# Side-chain substitutions in a minibinder against an Aureimonas type VI secretion protein

A phenylalanine on one of the target's strands was the landmark of this site, with several binder side chains gathered around it. The target was a type VI secretion protein from Aureimonas, possibly a single domain of it, and the binder was an 82-residue helical miniprotein. All structures and binding effects described here were inferred by computation, not observed in experiments.

Target sequence: MRDVTLSRRSLLALGLLLPVAGCSLLKKDPPLAKEIEIKKPADGAKIDFLATASPLVNPGRDGVPSPISVRLYILSSPDLFTEANFFELWEKDEATLGATLLGKKELFMTPSDVQRISAPLAPDALAVGVTVGFEEFQKAKWRAIIPLQGEKTLKIRAKIDSESVTLGPQDD

Starting binder: SLKEIFIKLYKKGKEKFKKAKSKEEKKEIVKELVKEAAEKNGFKLKEDFEIDPEEFFPQPDFSAFYRILRDNAGIKITDLAQ

Structure prediction before any mutation:
């Protein structure tokens, strides 16, 4: 007589579904977006932007770190920024972002470089985005964006590693 | 400063590259940019250098522009550092 307890073997199959959960480890806990209230800036609000480039940033074909360009965007909406491909944003950013582009700054950084800039946050700003011109853009994390939460002074850091950029707090 | 000159040459070159219609036009743009960079850096340029224009402004193009000017116009990484 055959055992009909398929649920135990189904539990083992559910364990095999952990690869999907493992893929989420690379993306990390995304639920933060639902907990964040997006708010327009206060009058006179500004961004305090710190960019830091790794000693190992943007290696060339010989593995030698190389200079990069970094672009900061003040946006009224994140949608066009997140939907565009690298070429659309890198080559045609102003046309691609259109009316959502409220401000733009460009930095040129060498390995180990640290640069700090300040810019006004336009009244309609709702997001800040960054792009980095990595040579290997097809496999790089070349873009990052954060929503605004009504900050009077938005203090953020762009951490630029070998082939990735992240936006986060400056206080570390 | 040499950094400011480098960045201006990069921006000028990128604009001209967008408008170029042939490989030969791109070659001439590259030669002019390298020549100007070498002159402003005080670097003695070889008269017969050859550069593949496809390697000069790939996308993304800033690091490639640096490498070509490093190799042909004597630009150093320290010239671009703050």
């Amino acid at each position: 007589m055959r055992d009909v307890t398929l649920s135990r073997r189904s539990l083992l199959a559910l364990g095999l579904l952990l690869p999907v959960a493992g893929c989420s480890l690379l993306k990390k806990d995304p639920p933060l977006a639902k907990e964040i209230e997006i708010k327009k800036p206060a009058d006179g609000a500004k961004i305090d932007f710190l960019a830091t480039a790794s000693p190992l940033v943007n290696p060339g074909r010989d593995g030698v770190p190389s200079p990069i360009s970094v672009r900061l965007y003040i946006l009224s909406s994140p949608d066009l920024f997140t939907e565009a491909n690298f070429f659309e944003l890198w080559e045609k950013d102003e046309a691609t972002l259109g009316a959502t582009l409220l401000g733009k700054k460009e930095l040129f950084m060498t390995p180990s470089d640290v640069q700090r800039i300040s810019a006004p946050l336009a009244p309609d700003a709702l997001a800040v985005g960054v792009t980095v011109g990595f040579e290997e853009f097809q496999k790089a994390k070349w873009r990052a964006i954060i929503p605004l939460q009504g900050e009077k002074t938005l203090k953020i850091r762009a951490k630029i590693d070998s082939e990735s950029v992240t936006l986060g707090p400056q206080d570390d | 400063s040499l950094k400011e000159i480098f960045i201006k040459l990069y921006k000028k070159g990128k604009e001209k590259f967008k408008k170029a219609k042939s490989k030969e036009e791109k070659k001439e743009i590259v030669k002019e940019l390298v020549k100007e960079a070498a002159e402003k850096n005080g670097f003695k340029l070889k008269e017969d250098f050859e550069i593949d224009p496809e390697e000069f402004f790939p996308q993304p193009d800033f690091s490639a522009f640096y490498r070509i000017l490093r190799d042909n116009a004597g630009i150093k990484i320290t010239d671009l550092a703050q």

That phenylalanine was F108. The binder's first helix met it through I7, Y10 and K11, while binder F62 lay across both F108 and the target's P67–S69 stretch. Binder Y66 and I77 also leaned on target P67, and binder P60 rested against the target's G133–E135 loop. Each trial modified the running best, initially this starting design, and was compared with it. All substitutions were in the binder.

## Trial 1: K14→Q and Q59→K

This pair came out far behind in the prediction. K14, in helix 1, had sat near the like-charged target R71, and the loop residue Q59 had rested against target E91. Removing a repulsion and offering E91 a positive partner looked sensible on paper, but the variant had no reliable pose from which to judge either idea. Both were dropped.

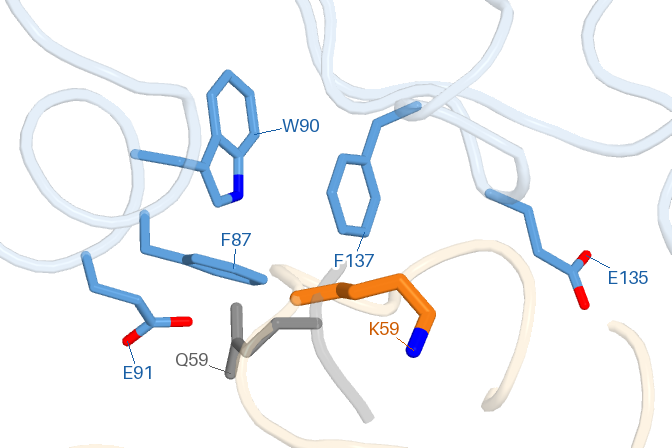
Q59→K near target F87, W90, E91, E135 and F137, with the old side chain gray, the new one orange and the target's residues blue. Dashes in these pictures mark polar contacts in a single prediction; the text goes by what most predictions agree on, which may be fewer bonds.

## Trial 2: K14→P

Predicted affinity decreased sharply, and the lysine stayed. Again the binder could not be placed with confidence. Proline removes the charge near target R71, but it also lacks a backbone NH, so it may have distorted the helix that met target F108.

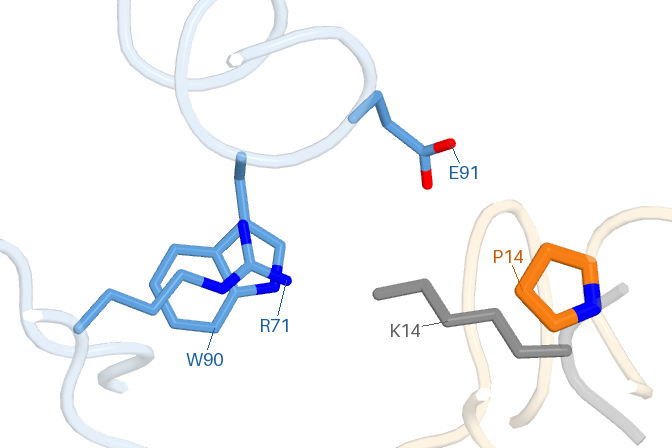
K14→P overlaid on the earlier pose, with target R71, W90 and E91.

## Trial 3: K14→E and Q82→N

These substitutions were predicted to impair binding severely and were discarded. Glutamate might have turned the repulsion with target R71 into an attraction, but no dependable pose emerged to show it. Q82, at the binder's C-terminus, had made no lasting contact, and its share in the outcome was unknown.

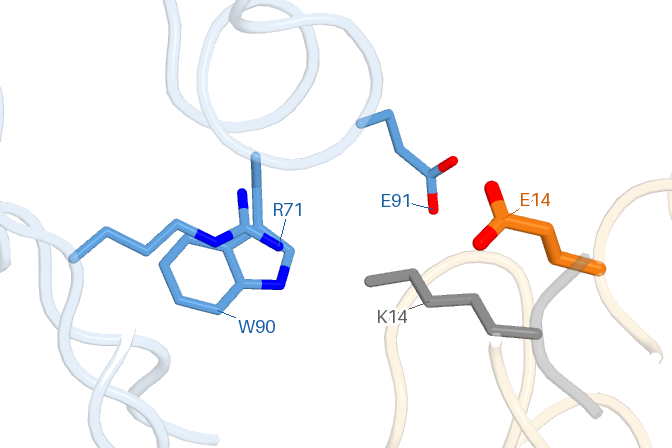
K14→E overlaid on the earlier pose, with target R71, W90 and E91.

## Trial 4: K14→R and A64→K

Predicted affinity increased, making this the running best. R14 was still close to target R71, but it also formed a salt bridge with target E106, plausibly thanks to its reach and broad guanidinium group. In helix 4, K64 lay against target E135, where alanine had made no steady contact. Either substitution could have contributed.

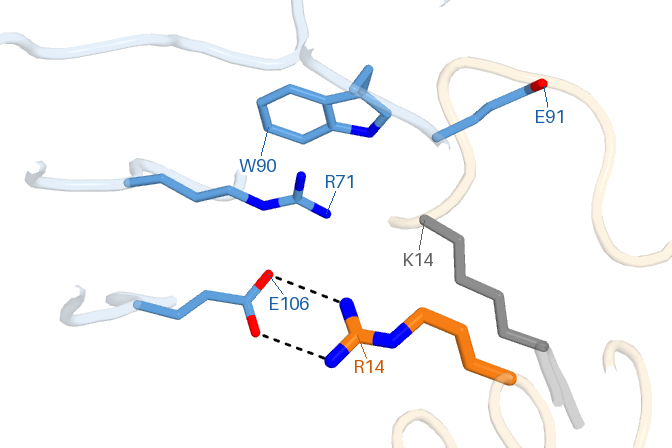
K14→R with target R71, W90, E91 and E106.

## Trial 5: Q59→G and D61→S

The variant came out ahead in the prediction, and both substitutions were carried forward. Q59 had rested against target E91, whereas G59 hydrogen-bonded through its backbone to target W90 and E91. Glycine's flexibility may have let the loop settle closer. In helix 4, D61 had only grazed target W90, and S61 made no regular contact.

Elsewhere, binder K3 gained a hydrogen bond to the backbone of target F108, and binder R70 gained a salt bridge with target D62.

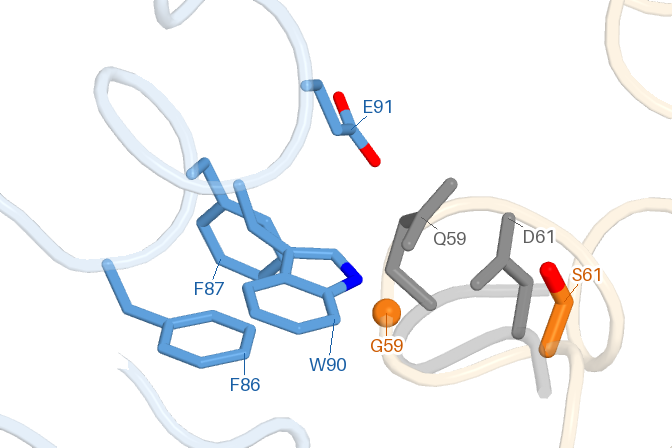
Q59→G and D61→S with target F86, F87, W90 and E91.

## Trial 6: R67→Y

Tyrosine here was predicted to impair binding, so arginine was retained. From helix 4, R67 had formed a salt bridge with target E135. Y67 instead lay against target G60, R61 and S66, hydrogen-bonding to S66 and the G60 backbone. These new contacts apparently did not make up for the lost charge pair.

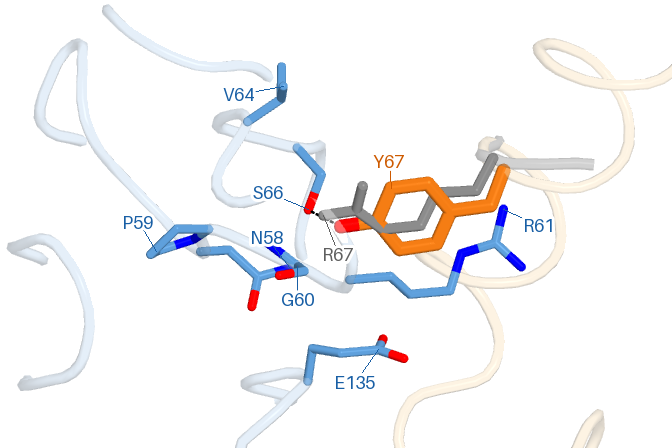
R67→Y with target N58, P59, G60, R61, V64, S66 and E135.

## Trial 7: K3→T and R14→Y

Predicted affinity decreased steeply, and neither substitution was kept. K3, in helix 1, had bonded to the backbone of target F108 and paired with target D113, but the short threonine held neither contact. Y14 exchanged the salt bridge with target E106 for a hydrogen bond to target E91. Binder P60 also lost touch with target F137. Giving up both of these charged anchors was a likely cause, though their effects could not be separated.

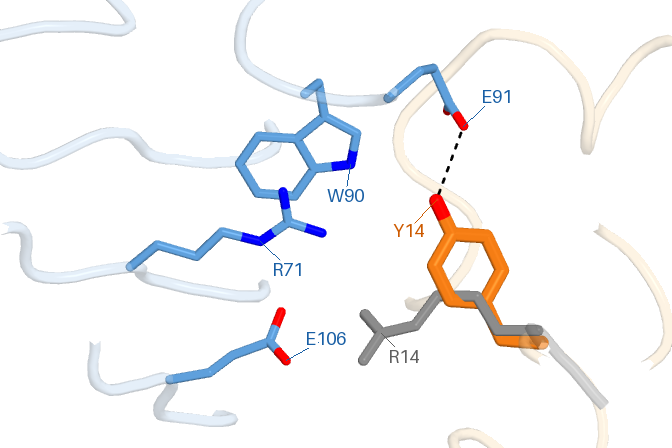
R14→Y with target R71, W90, E91 and E106.

## Trial 8: P58→F and F62→I

This combination fell behind in the prediction and was set aside. P58, in helix 3, had only brushed target F87 and E91, while F58 nestled against target F86, F87 and F137. In helix 4, I62 kept phenylalanine's contacts with target P67, I68 and F108, and binder S63 gained a hydrogen bond to target N58.

However, binder P60 came away from target F86, G133 and F134. The new ring may have competed with it for space, or the smaller I62 may have shifted the fit.

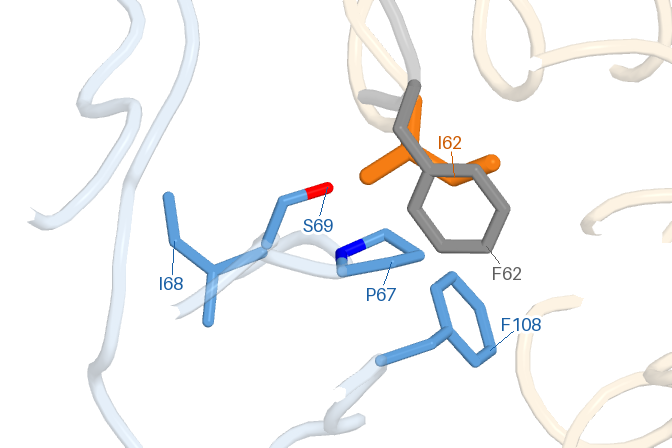
F62→I with target P67, I68, S69 and F108.

## Trial 9: R14→E and R70→Y

The prediction put this variant far behind, and it was dropped. R14 had paired with target E106, and R70, in helix 4, with target D62. Neither replacement could supply the positive charge for those salt bridges. That was a plausible explanation, but the pose was too uncertain to reveal any new contacts.

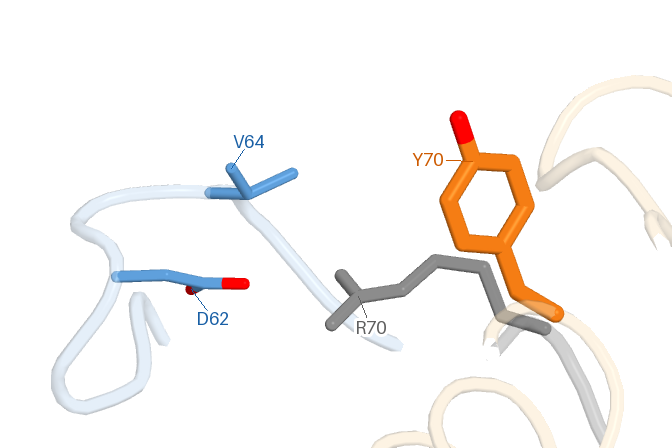
R70→Y overlaid on the earlier pose, with target D62 and V64.

## Trial 10: G59→S and R70→Y

A large decrease in predicted affinity left the running best unchanged. S59 hydrogen-bonded to target E91 but lost glycine's backbone bond to target W90. Y70 found no stable partner in place of the salt bridge with target D62. Binder P60 again left target F86, G133 and F134, suggesting a displaced loop, although neither substitution was tested alone.

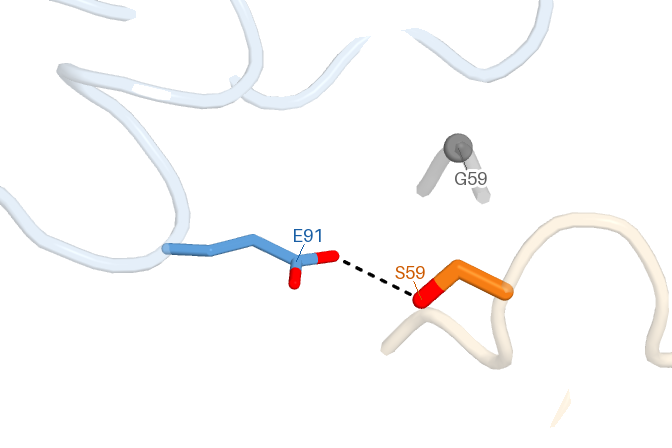
G59→S beside target E91, with the old binder overlaid on the new pose.

## Trial 11: L33→A, N41→L and P53→I

Together these were predicted to improve binding, and the variant became the running best. Positions 33 and 41 lay in helix 2, and position 53 in helix 3. None touched the target steadily before or after, so the contacts did not explain the gain. An effect on the binder's own fold was possible.

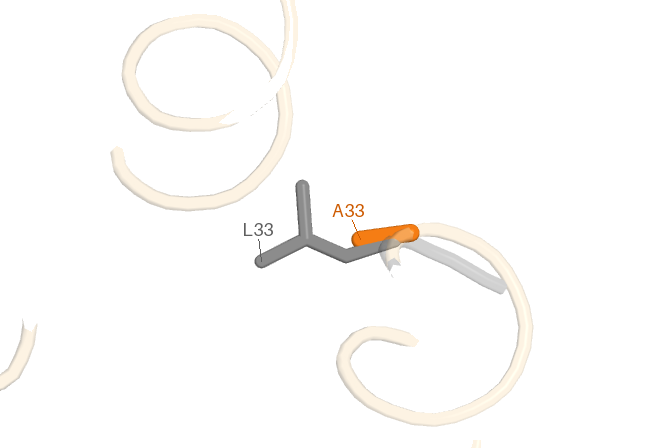
L33→A, with no target residue near enough to be drawn.

## Trial 12: F57→E and L80→T

Predicted affinity decreased greatly, and both were rejected. Position 57, in helix 3, had no steady target contact in either form. L80, in helix 5, had skimmed target T110, and T80 lost even that.

Binder F62 reached target S69, and binder R67 gained bonds to the backbone of target N58 and P59. Meanwhile, binder K3, S63 and I77 lost contacts with target F108, E135 and P111, respectively. Such scattered changes suggested that the two hydrophobic residues, or one of them, had supported the binder's shape.

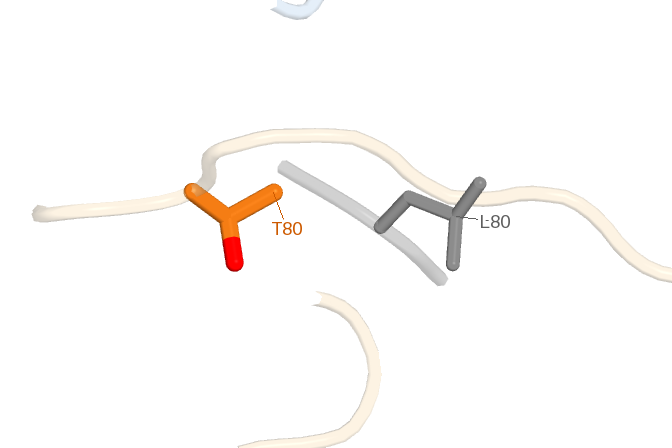
L80→T, with the old binder overlaid on the new pose and no target residue near enough to be drawn.

## Trial 13: I7→M

Methionine came out behind in the prediction, so I7 stayed. Both side chains lay against target F108 from helix 1, leaving no visible contact change to account for the result. The stiffer, branched isoleucine may have fitted the ring more snugly.

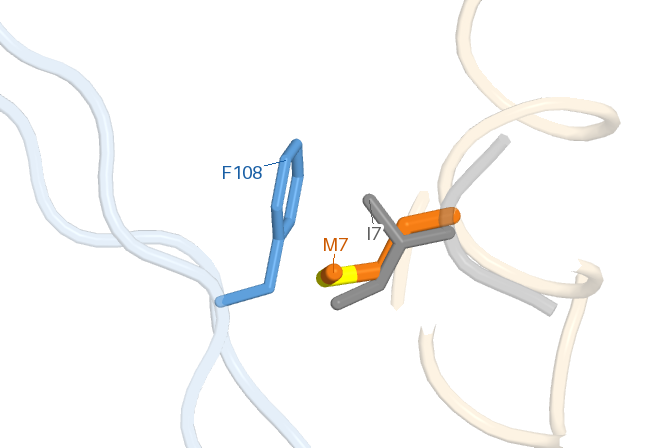
I7→M with target F108.

## Trial 14: P58→K

Predicted affinity increased, and K58 joined the running best. Proline had pressed against target F87, while lysine made only glancing contact with target F87 and F137. The gains appeared in helix 4, where S63 hydrogen-bonded to the backbone of target P67, giving up its bond to target E135. Binder R67 bonded to the backbone of target N58 and V64. The benefit was probably indirect, through how the neighbouring loop and helix were seated.

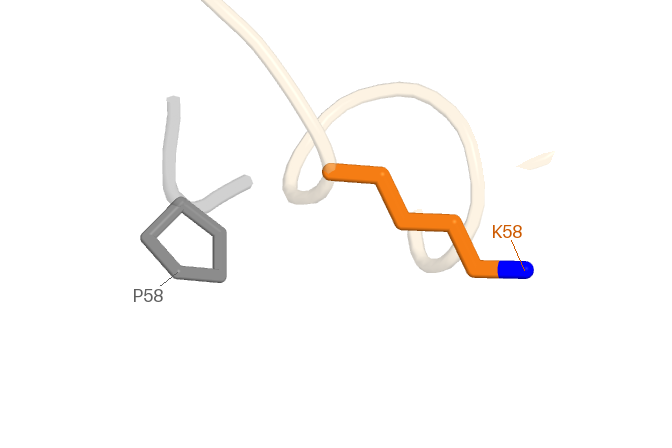
P58→K, with the old binder overlaid on the new pose and no target residue near enough to be drawn.

## Trial 15: F62→M

This single substitution was predicted to impair binding badly, and F62 was kept. Methionine still touched target P67, I68 and F108 but no longer reached S69. Binder K3 lost its bond to the target F108 backbone, and binder S63 traded its bonds to target N58 and P67 for one to E135. Binder E55 also ended up near the like-charged target E135. The broad, rigid ring seemed to position the interface in a way a flexible chain could not.

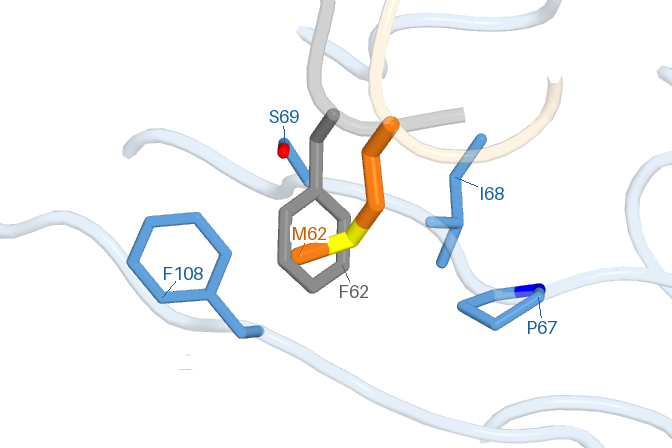
F62→M with target P67, I68, S69 and F108.

## Trial 16: K3→E, R14→H and R67→V

The triple variant finished far behind in the prediction and was discarded. E3 replaced the bonds to target F108 and D113 with a like charge beside D113. H14 hydrogen-bonded to target E91 instead of pairing with target E106. V67 only grazed target E135, losing arginine's salt bridges to target D62 and E135 and its hydrogen bonds to target N58, V64 and S66.

Binder S63 shifted from target P67 and E135 to the G133 backbone, and binder P60 picked up target E135. Removing so much positive charge opposite acidic residues probably hurt, but no single substitution could be blamed.

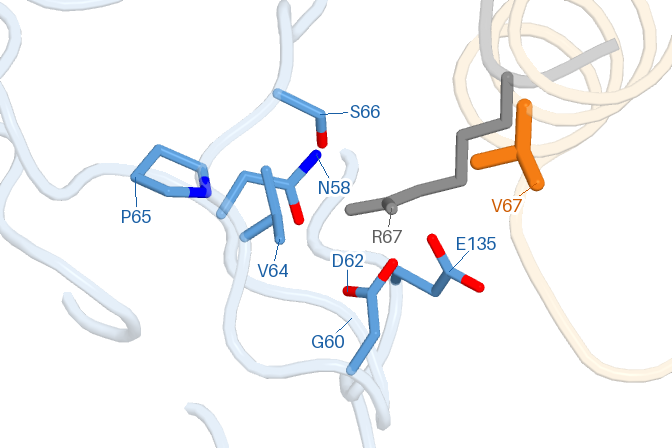
R67→V with target N58, G60, D62, V64, P65, S66 and E135.

## Trial 17: I77→V

Predicted affinity was essentially unchanged, and the running best kept I77. From helix 5, isoleucine had touched target P67 and P111, whereas the shorter valine reached only P111. Binder E55 also moved near the like-charged target E135. This edge of the interface appeared to tolerate a slightly smaller hydrophobic residue.

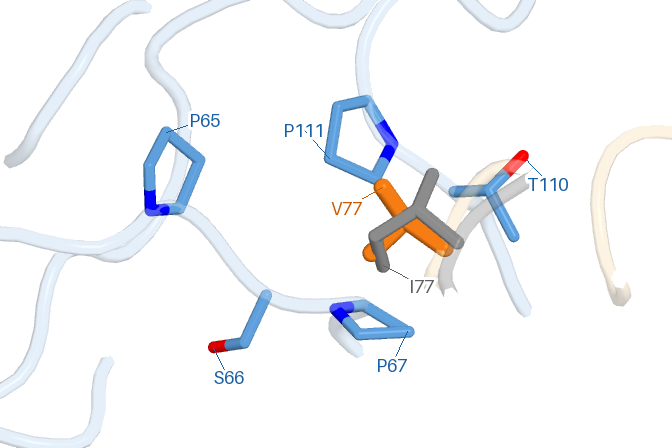
I77→V with target P65, S66, P67, T110 and P111.

## Trial 18: P60→I

Predicted affinity decreased, so proline remained. P60 had fitted against target F86, W90, G133 and F134, but I60 made no sustained contact. Binder S63 also lost its hold on target N58, P67 and E135. Hydrophobicity alone seemed insufficient here, probably because proline's ring both shaped the loop and suited the aromatic patch.

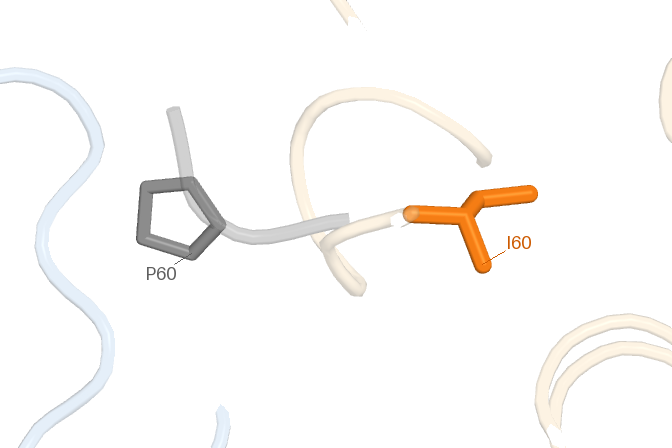
P60→I, with the old binder overlaid on the new pose and no target residue near enough to be drawn.

## The resulting design

The best design overall came from trial 14 and carried K14→R, L33→A, N41→L, P53→I, P58→K, Q59→G, D61→S and A64→K. It came out far ahead of the start in the prediction, with a confidently modelled interface.

Final binder: SLKEIFIKLYKKGREKFKKAKSKEEKKEIVKEAVKEAAEKLGFKLKEDFEIDIEEFFKGPSFSKFYRILRDNAGIKITDLAQ

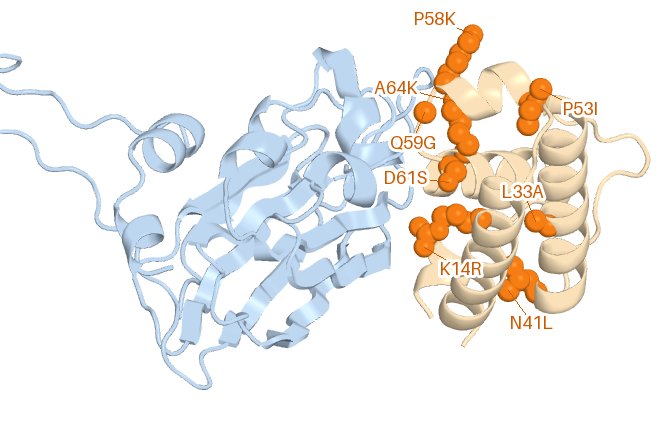
The whole final complex, with the target pale blue, the binder pale orange and the side chains that differ from the start as orange spheres.

## What this target wants from a binder

The predictions favored close hydrophobic packing around target F108 and P67. Binder F62 spanned both, supported by I7, Y10 and K11 at F108 and by Y66 and I77 at P67. Position 62 did best with its aromatic ring and position 7 with isoleucine, while position 77 accepted valine. At the target's F86/W90/F134 patch, the favored arrangement was P60 preceded by glycine, with K58 apparently helping indirectly.

Around that core, the predictions favored long, positive side chains facing the target's acids: binder K3 with D113, R14 with E106, R67 with E135 and D62, and R70 with D62. Only R67 had its salt bridge tested by an isolated substitution, so the case for the others rested on combined changes. Binder S63 added hydrogen bonds to target N58 and the P67 backbone.

The changes to avoid, by these predictions, were methionine at 7 or 62, proline at 14, and anything that pulled P60 off its patch. Every variant that removed the positive charge at 14 fared much worse, despite the nearby target R71. Replacing F57 and L80 together with polar residues was also disfavored, even though they made little or no contact with the target.